The target is a DUF2750 domain-containing protein from Flavobacteriaceae, possibly a single domain of it. Its site consists of strands and loops bearing nonpolar, polar and acidic side chains, along with part of a helix.

Target sequence: MKVFYTNYATDKGIDSENAIEIDTQSVVDIFLDLVDSEDSFLGLVDENNNVIQFSNEENQWLLDIPNPPNFKNMQAYLKDTECLNLIVEILNKNKIKTNMKLYEVNIMEETLSEVLERKG

Starting minibinder: MDEEEREELLEGIERMIENSDVPVLAAQHFILGLSLEAAKEARAEAAEILAEAAEEHPDYDFQATLSDVPSDDPGLVRFRFTVYRRKRPEN

Computed backbone of the complex, before any changes:
Amino acid sequence: MKVFYTNYATDKGIDSENAIEIDTQSVVDIFLDLVDSEDSFLGLVDENNNVIQFSNEENQWLLDIPNPPNFKNMQAYLKDTECLNLIVEILNKNKIKTNMKLYEVNIMEETLSEVLERKG
Amino acid sequence: MDEEEREELLEGIERMIENSDVPVLAAQHFILGLSLEAAKEARAEAAEILAEAAEEHPDYDFQATLSDVPSDDPGLVRFRFTVYRRKRPEN
């Protein structure tokens, strides 16, 4: 499974066009540095070009799983530890899958925050 | 979107199109201090641009996603615009 990331605090990264396979511990170390780096992100790409991305937002992370050709992405807000646990699970199983509650977001019409407001 | 923000987005999309050998690209663009409604309009404009790019590159899907985070200014958000380019399944 390949990884890409940008750490805006350190200006380090692996551009998505140059995504590479690295060991799980290295991905964990990268993610831990991103926790204090506002707007930074990390993505994983499987062999079928499915993507899961984690984007650092203020006091939470946005998990985003694009679902082309449909504009209904699966999203959730996660804590740091939930992101880390999921990243490790995905890398160990070599499969983008989770039992966590995800929300279907019609990205042409709405945001995750609007979806959660409607449900809550 | 203002004209400078539009030009930055178009340049980002052009670079993604030019990297035809890479099956998956993600690029992020940041536009600060938009209302949620203005951010949705910016996403709709980007979707039109991406639809045109998809017609020119029928083996790729392009998507834009909006991420909103409250700002210090009431009623405004920090807008994160992420564009994904993915190779379509052959079916």

All structures and binding outcomes here come from computation, with no experiments behind them. Each step mutates the template, the best binder so far.

What does Ala26Val/Leu66Gln do? On the binder's first strand, Ala26 touches target Phe4 and makes a backbone hydrogen bond to Ser16; on its second, Leu66 rests against target Thr111. The variant ranks higher and becomes the template. Val26 adds packing against target Ser16, while Gln66 bonds to the target's Ile107 backbone. Either could explain the gain.

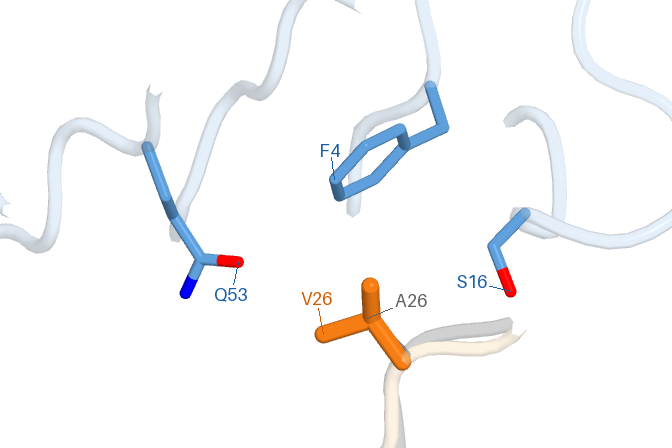
Ala26Val near target Phe4, Ser16 and Gln53, with the old side chain gray, the new one orange and target residues blue. Here and below, any dashes link polar atoms that lie close in one sampled model; the text follows the consensus of the predictions, so the two can differ.

How does Arg78His/Tyr84Leu fare on the third strand? Arg78 forms salt bridges with target Glu38 and Asp39, and Tyr84 covers target Val51, Gln53 and Pro66 while hydrogen-bonding to Asp64. The pair underperforms in silico. His78 finds no lasting partner and Leu84 keeps only target Val51 and Pro66, so lost charge and reduced coverage may both matter.

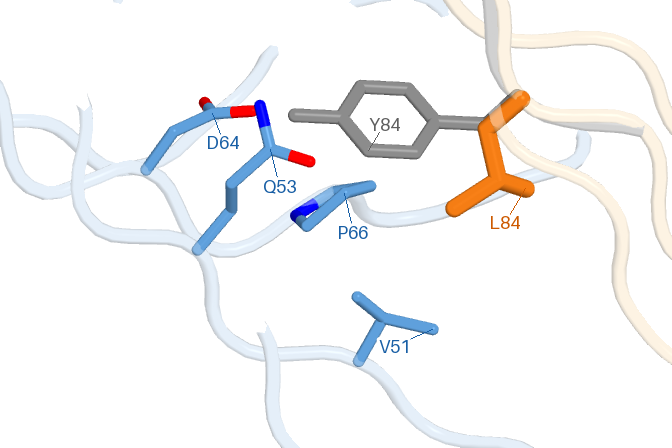
Tyr84Leu beside target Val51, Gln53, Asp64 and Pro66.

What about Arg78Phe alone, at the arginine paired with target Glu38 and Asp39? The modelled interaction gets weaker. Phe78 leans on target Asp39, but a neutral ring apparently cannot replace the attraction between opposite charges.

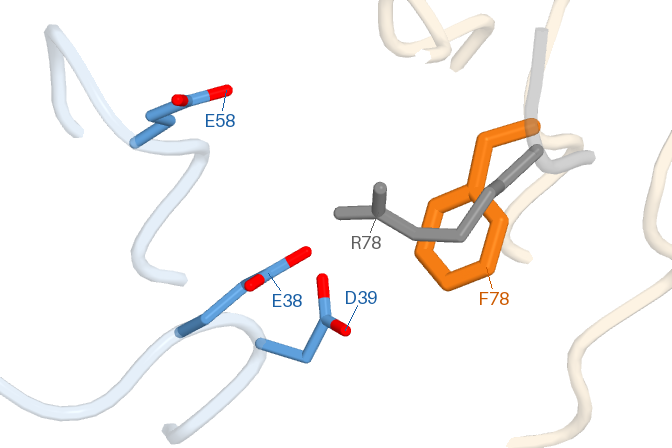
Arg78Phe with target Glu38, Asp39 and Glu58.

Does Pro23Asn matter, in a loop where proline only grazes target Asn49? The ranking is essentially unchanged, and the template stays. Asn23 is just as marginal a contact, suggesting that this position contributes little.

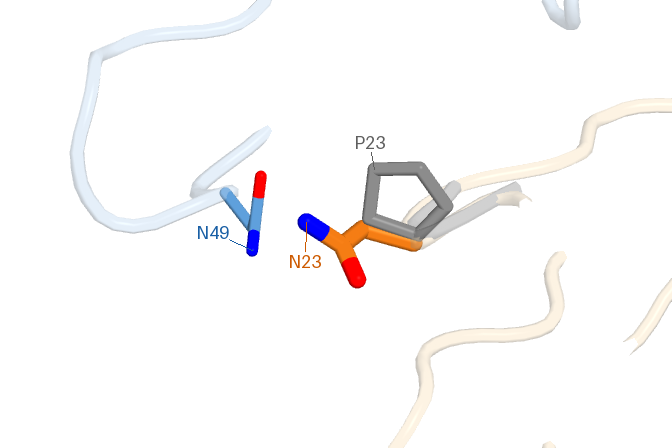
Pro23Asn next to target Asn49.

What follows from Val26Tyr, where valine nestles against target Phe4 and Ser16? The mutation is expected to hurt. Tyr26 keeps the backbone bond and reaches target Phe41 and Gln53, but binder Gln28 loses its own bond to Gln53. The large ring may displace neighboring interactions.

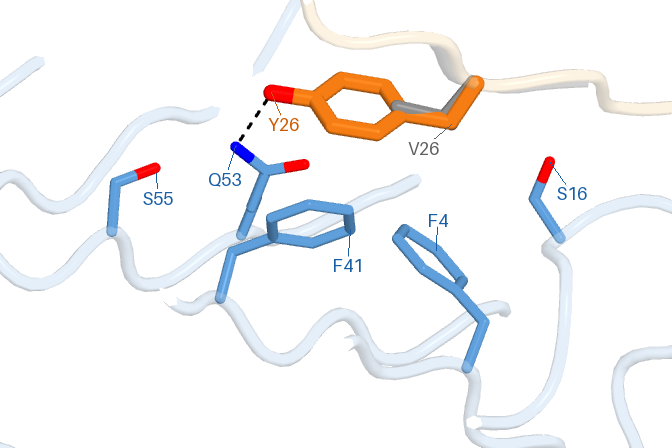
Val26Tyr among target Phe4, Ser16, Phe41 and Gln53.

How does Gln63Asn/Thr82Arg/Tyr84Phe compare? Second-strand Gln63 lies against target Pro66, Pro68 and Phe71, bonding to Asn73 and the Asn70 backbone. Third-strand Thr82 hardly reaches target Gln53, and Tyr84 covers target Val51, Gln53 and Pro66 while bonding to Asp64. This combination outperforms the template in silico and replaces it. Asn63 retains its hydrogen bonds, Arg82 meets target Phe41 and bonds to Gln53 and Ser55, and Phe84 sits on target Val51, Pro66 and Pro68. Longer reach and nonpolar packing plausibly help, though their shares cannot be separated.

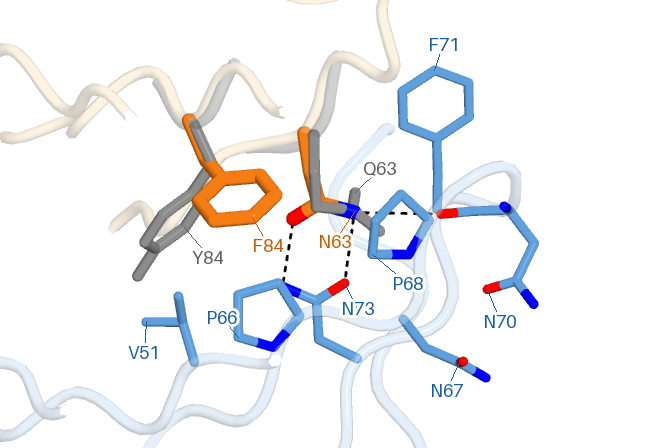
Gln63Asn and Tyr84Phe with target Val51, Pro66, Pro68, Asn70 and Asn73.

What happens with Lys40Leu/Ala47Gly/Arg80Phe? On the second helix, Lys40 brushes target Glu114 and Ala47 touches target Met108. Third-strand Arg80 pairs with target Asp39 and Glu57 and bonds to the Asn56 backbone. The variant ranks far lower, and its placement on the target is unreliable. Removing salt bridges could be responsible, as could loosening the helix with glycine.

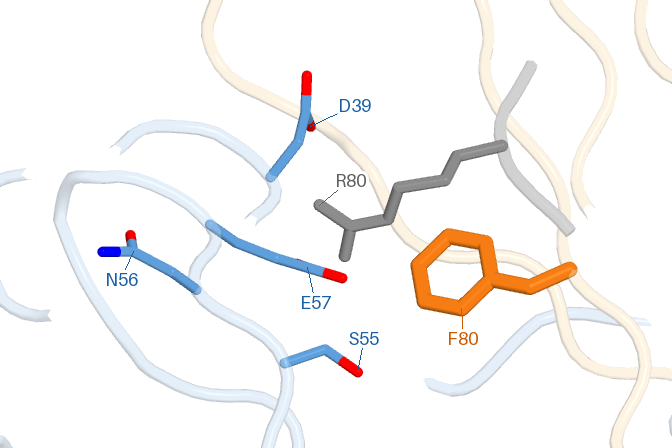
Arg80Phe, overlaid on the template's pose, near target Asp39, Asn56 and Glu57.

Can amides stand in for arginines in Arg78Asn/Arg82Gln? Arg78 pairs with target Glu38 and Asp39, while Arg82 engages target Phe41, Gln53 and Ser55. The predicted effect is negative. Asn78 has no stable contact, and Gln82 keeps only the bond to target Gln53. These shorter, neutral side chains probably lack the necessary reach and charge.

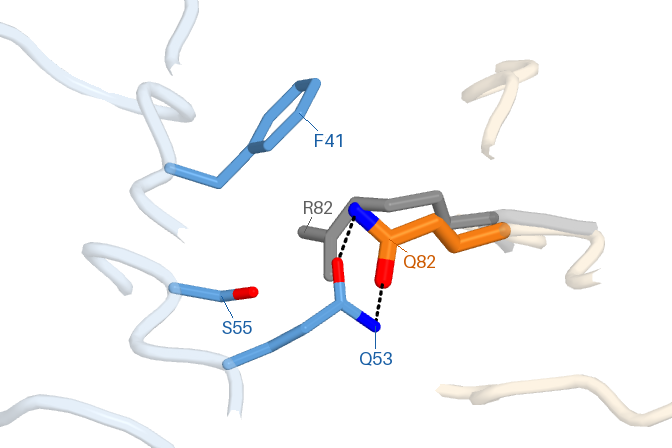
Arg82Gln beside target Phe41, Gln53 and Ser55.

Where does Ala47Lys/Arg82Leu/Phe84Met lead? Ala47 touches target Met108, Arg82 meets target Phe41 and bonds to Gln53 and Ser55, and Phe84 covers target Val51, Pro66 and Pro68. It ranks lower. Lys47 gains a salt bridge to target Glu109 and Met84 keeps the ring's partners, but Leu82 cannot make arginine's hydrogen bonds, one possible cause.

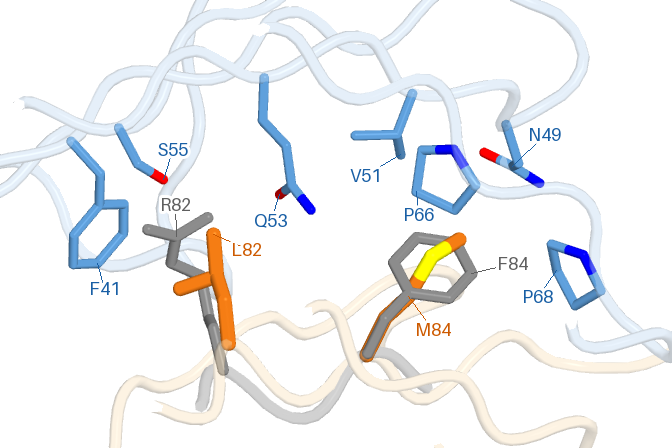
Arg82Leu and Phe84Met with target Phe41, Val51, Gln53, Ser55, Pro66 and Pro68.

What is the effect of Gln28Met/Arg88Met? First-strand Gln28 rests on target Phe41 and bonds to Tyr8 and the Asp39 backbone, whereas loop residue Arg88 scarcely meets target Pro69. The modelled interaction gets much weaker. Neither methionine holds a contact. Losing the glutamine's hydrogen bonds seems the likelier cause, although it is not tested alone.

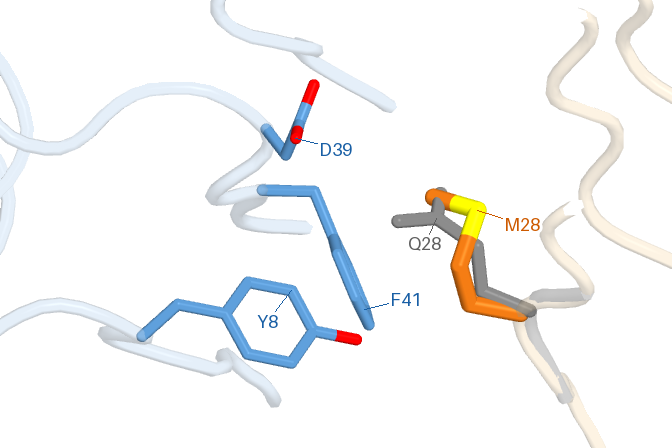
Gln28Met near target Tyr8, Asp39 and Phe41.

How does adding a charge with Asn63Asp play out? Asn63 touches target Pro66 and bonds to Asn73 and the Asn70 backbone. The mutation is expected to help and is carried into the template. Asp63 sits against target Pro66 and Pro68 and bonds to the Asn67 backbone instead. A short carboxylate may suit this loop because it readily accepts hydrogen bonds from backbone amides.

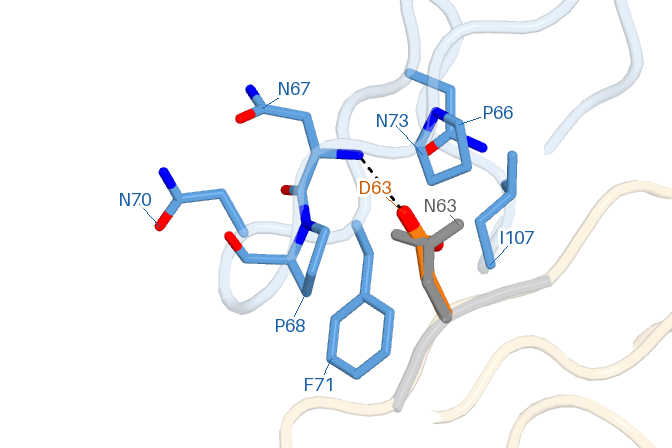
Asn63Asp with target Pro66, Asn67, Pro68, Asn70 and Asn73.

And Asp63Trp, replacing the aspartate that contacts target Pro66, Pro68 and the Asn67 backbone? It underperforms badly in silico. Trp63 retains only target Pro66, and binder Asn19 and Gln28 lose hydrogen bonds farther away. The bulky ring probably disturbs how the binder sits.

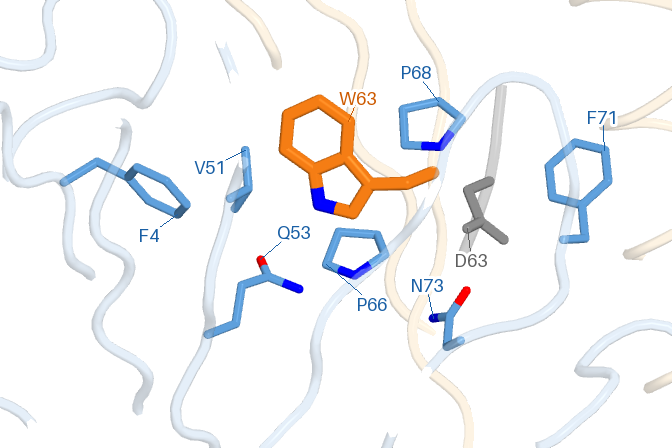
Asp63Trp among target Pro66, Pro68, Phe71 and Asn73.

What comes of Asp63Gln/Arg86Gln? Asp63 engages the target's Pro66 to Pro68 stretch, and third-strand Arg86 lies against target Asn49, bonding to its backbone. The predicted effect is strongly negative. Gln86 preserves that bond, while Gln63 turns to target Phe71, Asn73 and Ile107. Leaving the loop may be costly, but earlier templates also carry Gln63, and losing arginine could matter too.

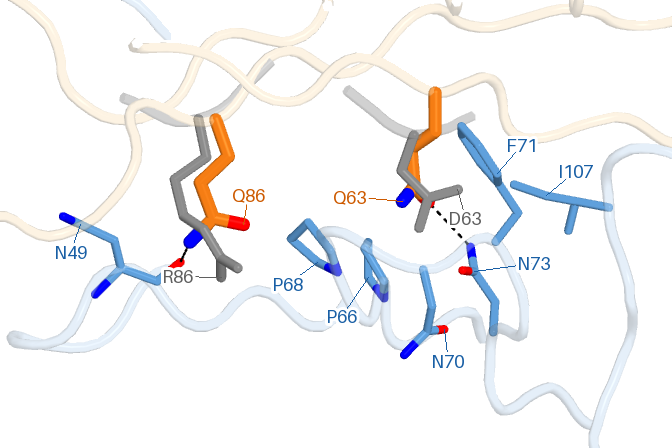
Asp63Gln and Arg86Gln with target Asn49, Pro68, Phe71, Asn73 and Ile107.

How does the target respond to Asn19Val/Leu25Met/Arg80Glu? Loop residue Asn19 bonds to target Glu17, which first-strand Leu25 also touches, and Arg80 pairs with target Asp39 and Glu57. The variant ranks much lower. Met25 keeps its contact, Val19 has none that persists, and Glu80 puts a negative charge beside target Asp39 and Glu57. Repulsion is the leading suspect.

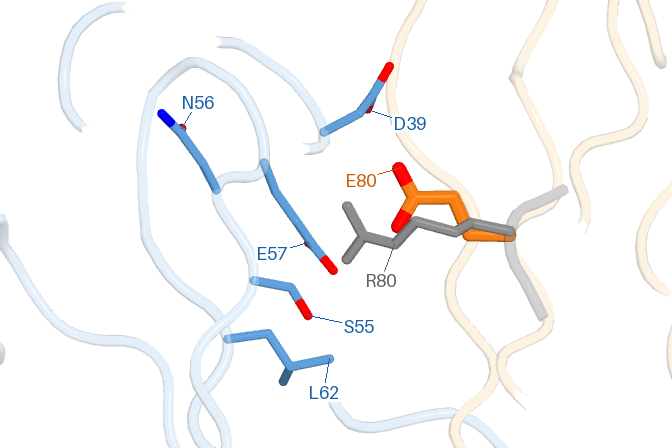
Arg80Glu near target Asp39, Asn56 and Glu57.

What does Pro23His/Arg43Thr/Ala54Ile bring? Pro23 and second-helix Ala54 only skim target Asn49 and Phe71, respectively. Arg43, on the same helix, runs along target Glu109, Glu110 and Thr111, bonding to the Glu109 backbone and pairing with Glu114. This set underperforms by a wide margin in silico, with no dependable binding arrangement. Losing arginine's reach and charge is a plausible but unisolated cause.

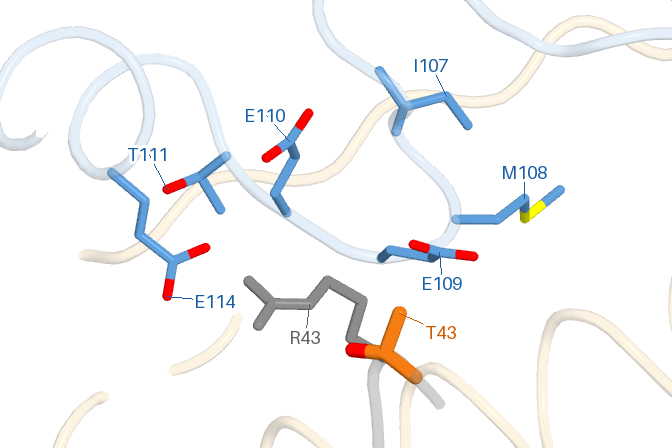
Arg43Thr with target Glu109, Glu110, Thr111 and Glu114.

How about Val22Thr/Val24Arg? Loop residue Val22 touches target Glu17, and first-strand Val24 rests on target Asn49 and Val51. The modelled interaction gets far weaker. The binder shifts, leaving Thr22 without a lasting contact and Arg24 against target Thr6 and Gly13. A long, charged side chain probably fits poorly where valine sat.

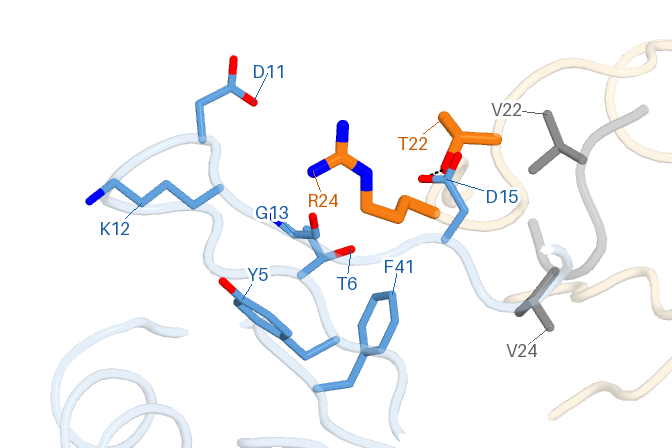
Val22Thr and Val24Arg, with the template overlaid on the new pose, near target Thr6, Gly13 and Asp15.

The best design overall is the template produced by the Asn63Asp step. It differs from the start by Ala26Val/Gln63Asp/Leu66Gln/Thr82Arg/Tyr84Phe, ranks far higher, and has a confidently predicted interface.

Final sequence: MDEEEREELLEGIERMIENSDVPVLVAQHFILGLSLEAAKEARAEAAEILAEAAEEHPDYDFDATQSDVPSDDPGLVRFRFRVFRRKRPEN

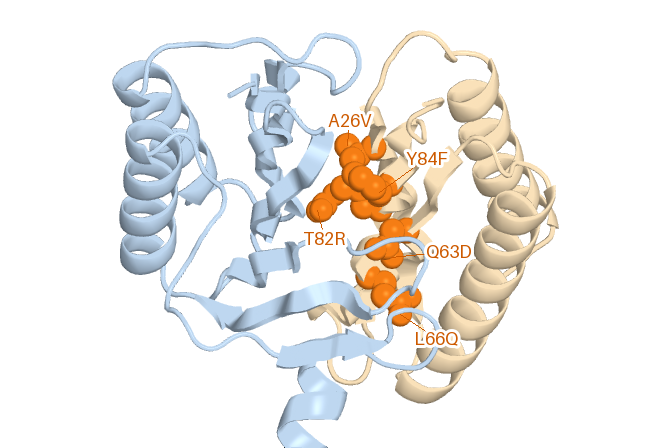
The final complex, with the target pale blue, the binder pale orange and side chains that differ from the start as orange spheres.

The predictions favor a binder that meets the target's acidic patches with arginines: Arg78 facing Glu38 and Asp39, Arg80 facing Asp39 and Glu57, and Arg43 facing Glu114. Among these, only Arg78 is tested alone. They also favor polar groups that reach hydrogen-bond partners, with binder Gln28 at target Tyr8, Arg82 at target Gln53 and Ser55, Gln66 and Arg86 at the target backbone, and a short Asp63 at the target's Pro66 to Pro68 loop. Nonpolar contacts appear best served by compact valines at binder positions 24 and 26 and by Phe84 over target Val51 and the prolines.

The changes expected to hurt are large rings at binder positions 26 and 63, arginine at 24, neutral replacements for the interface arginines, and negative charge at 80.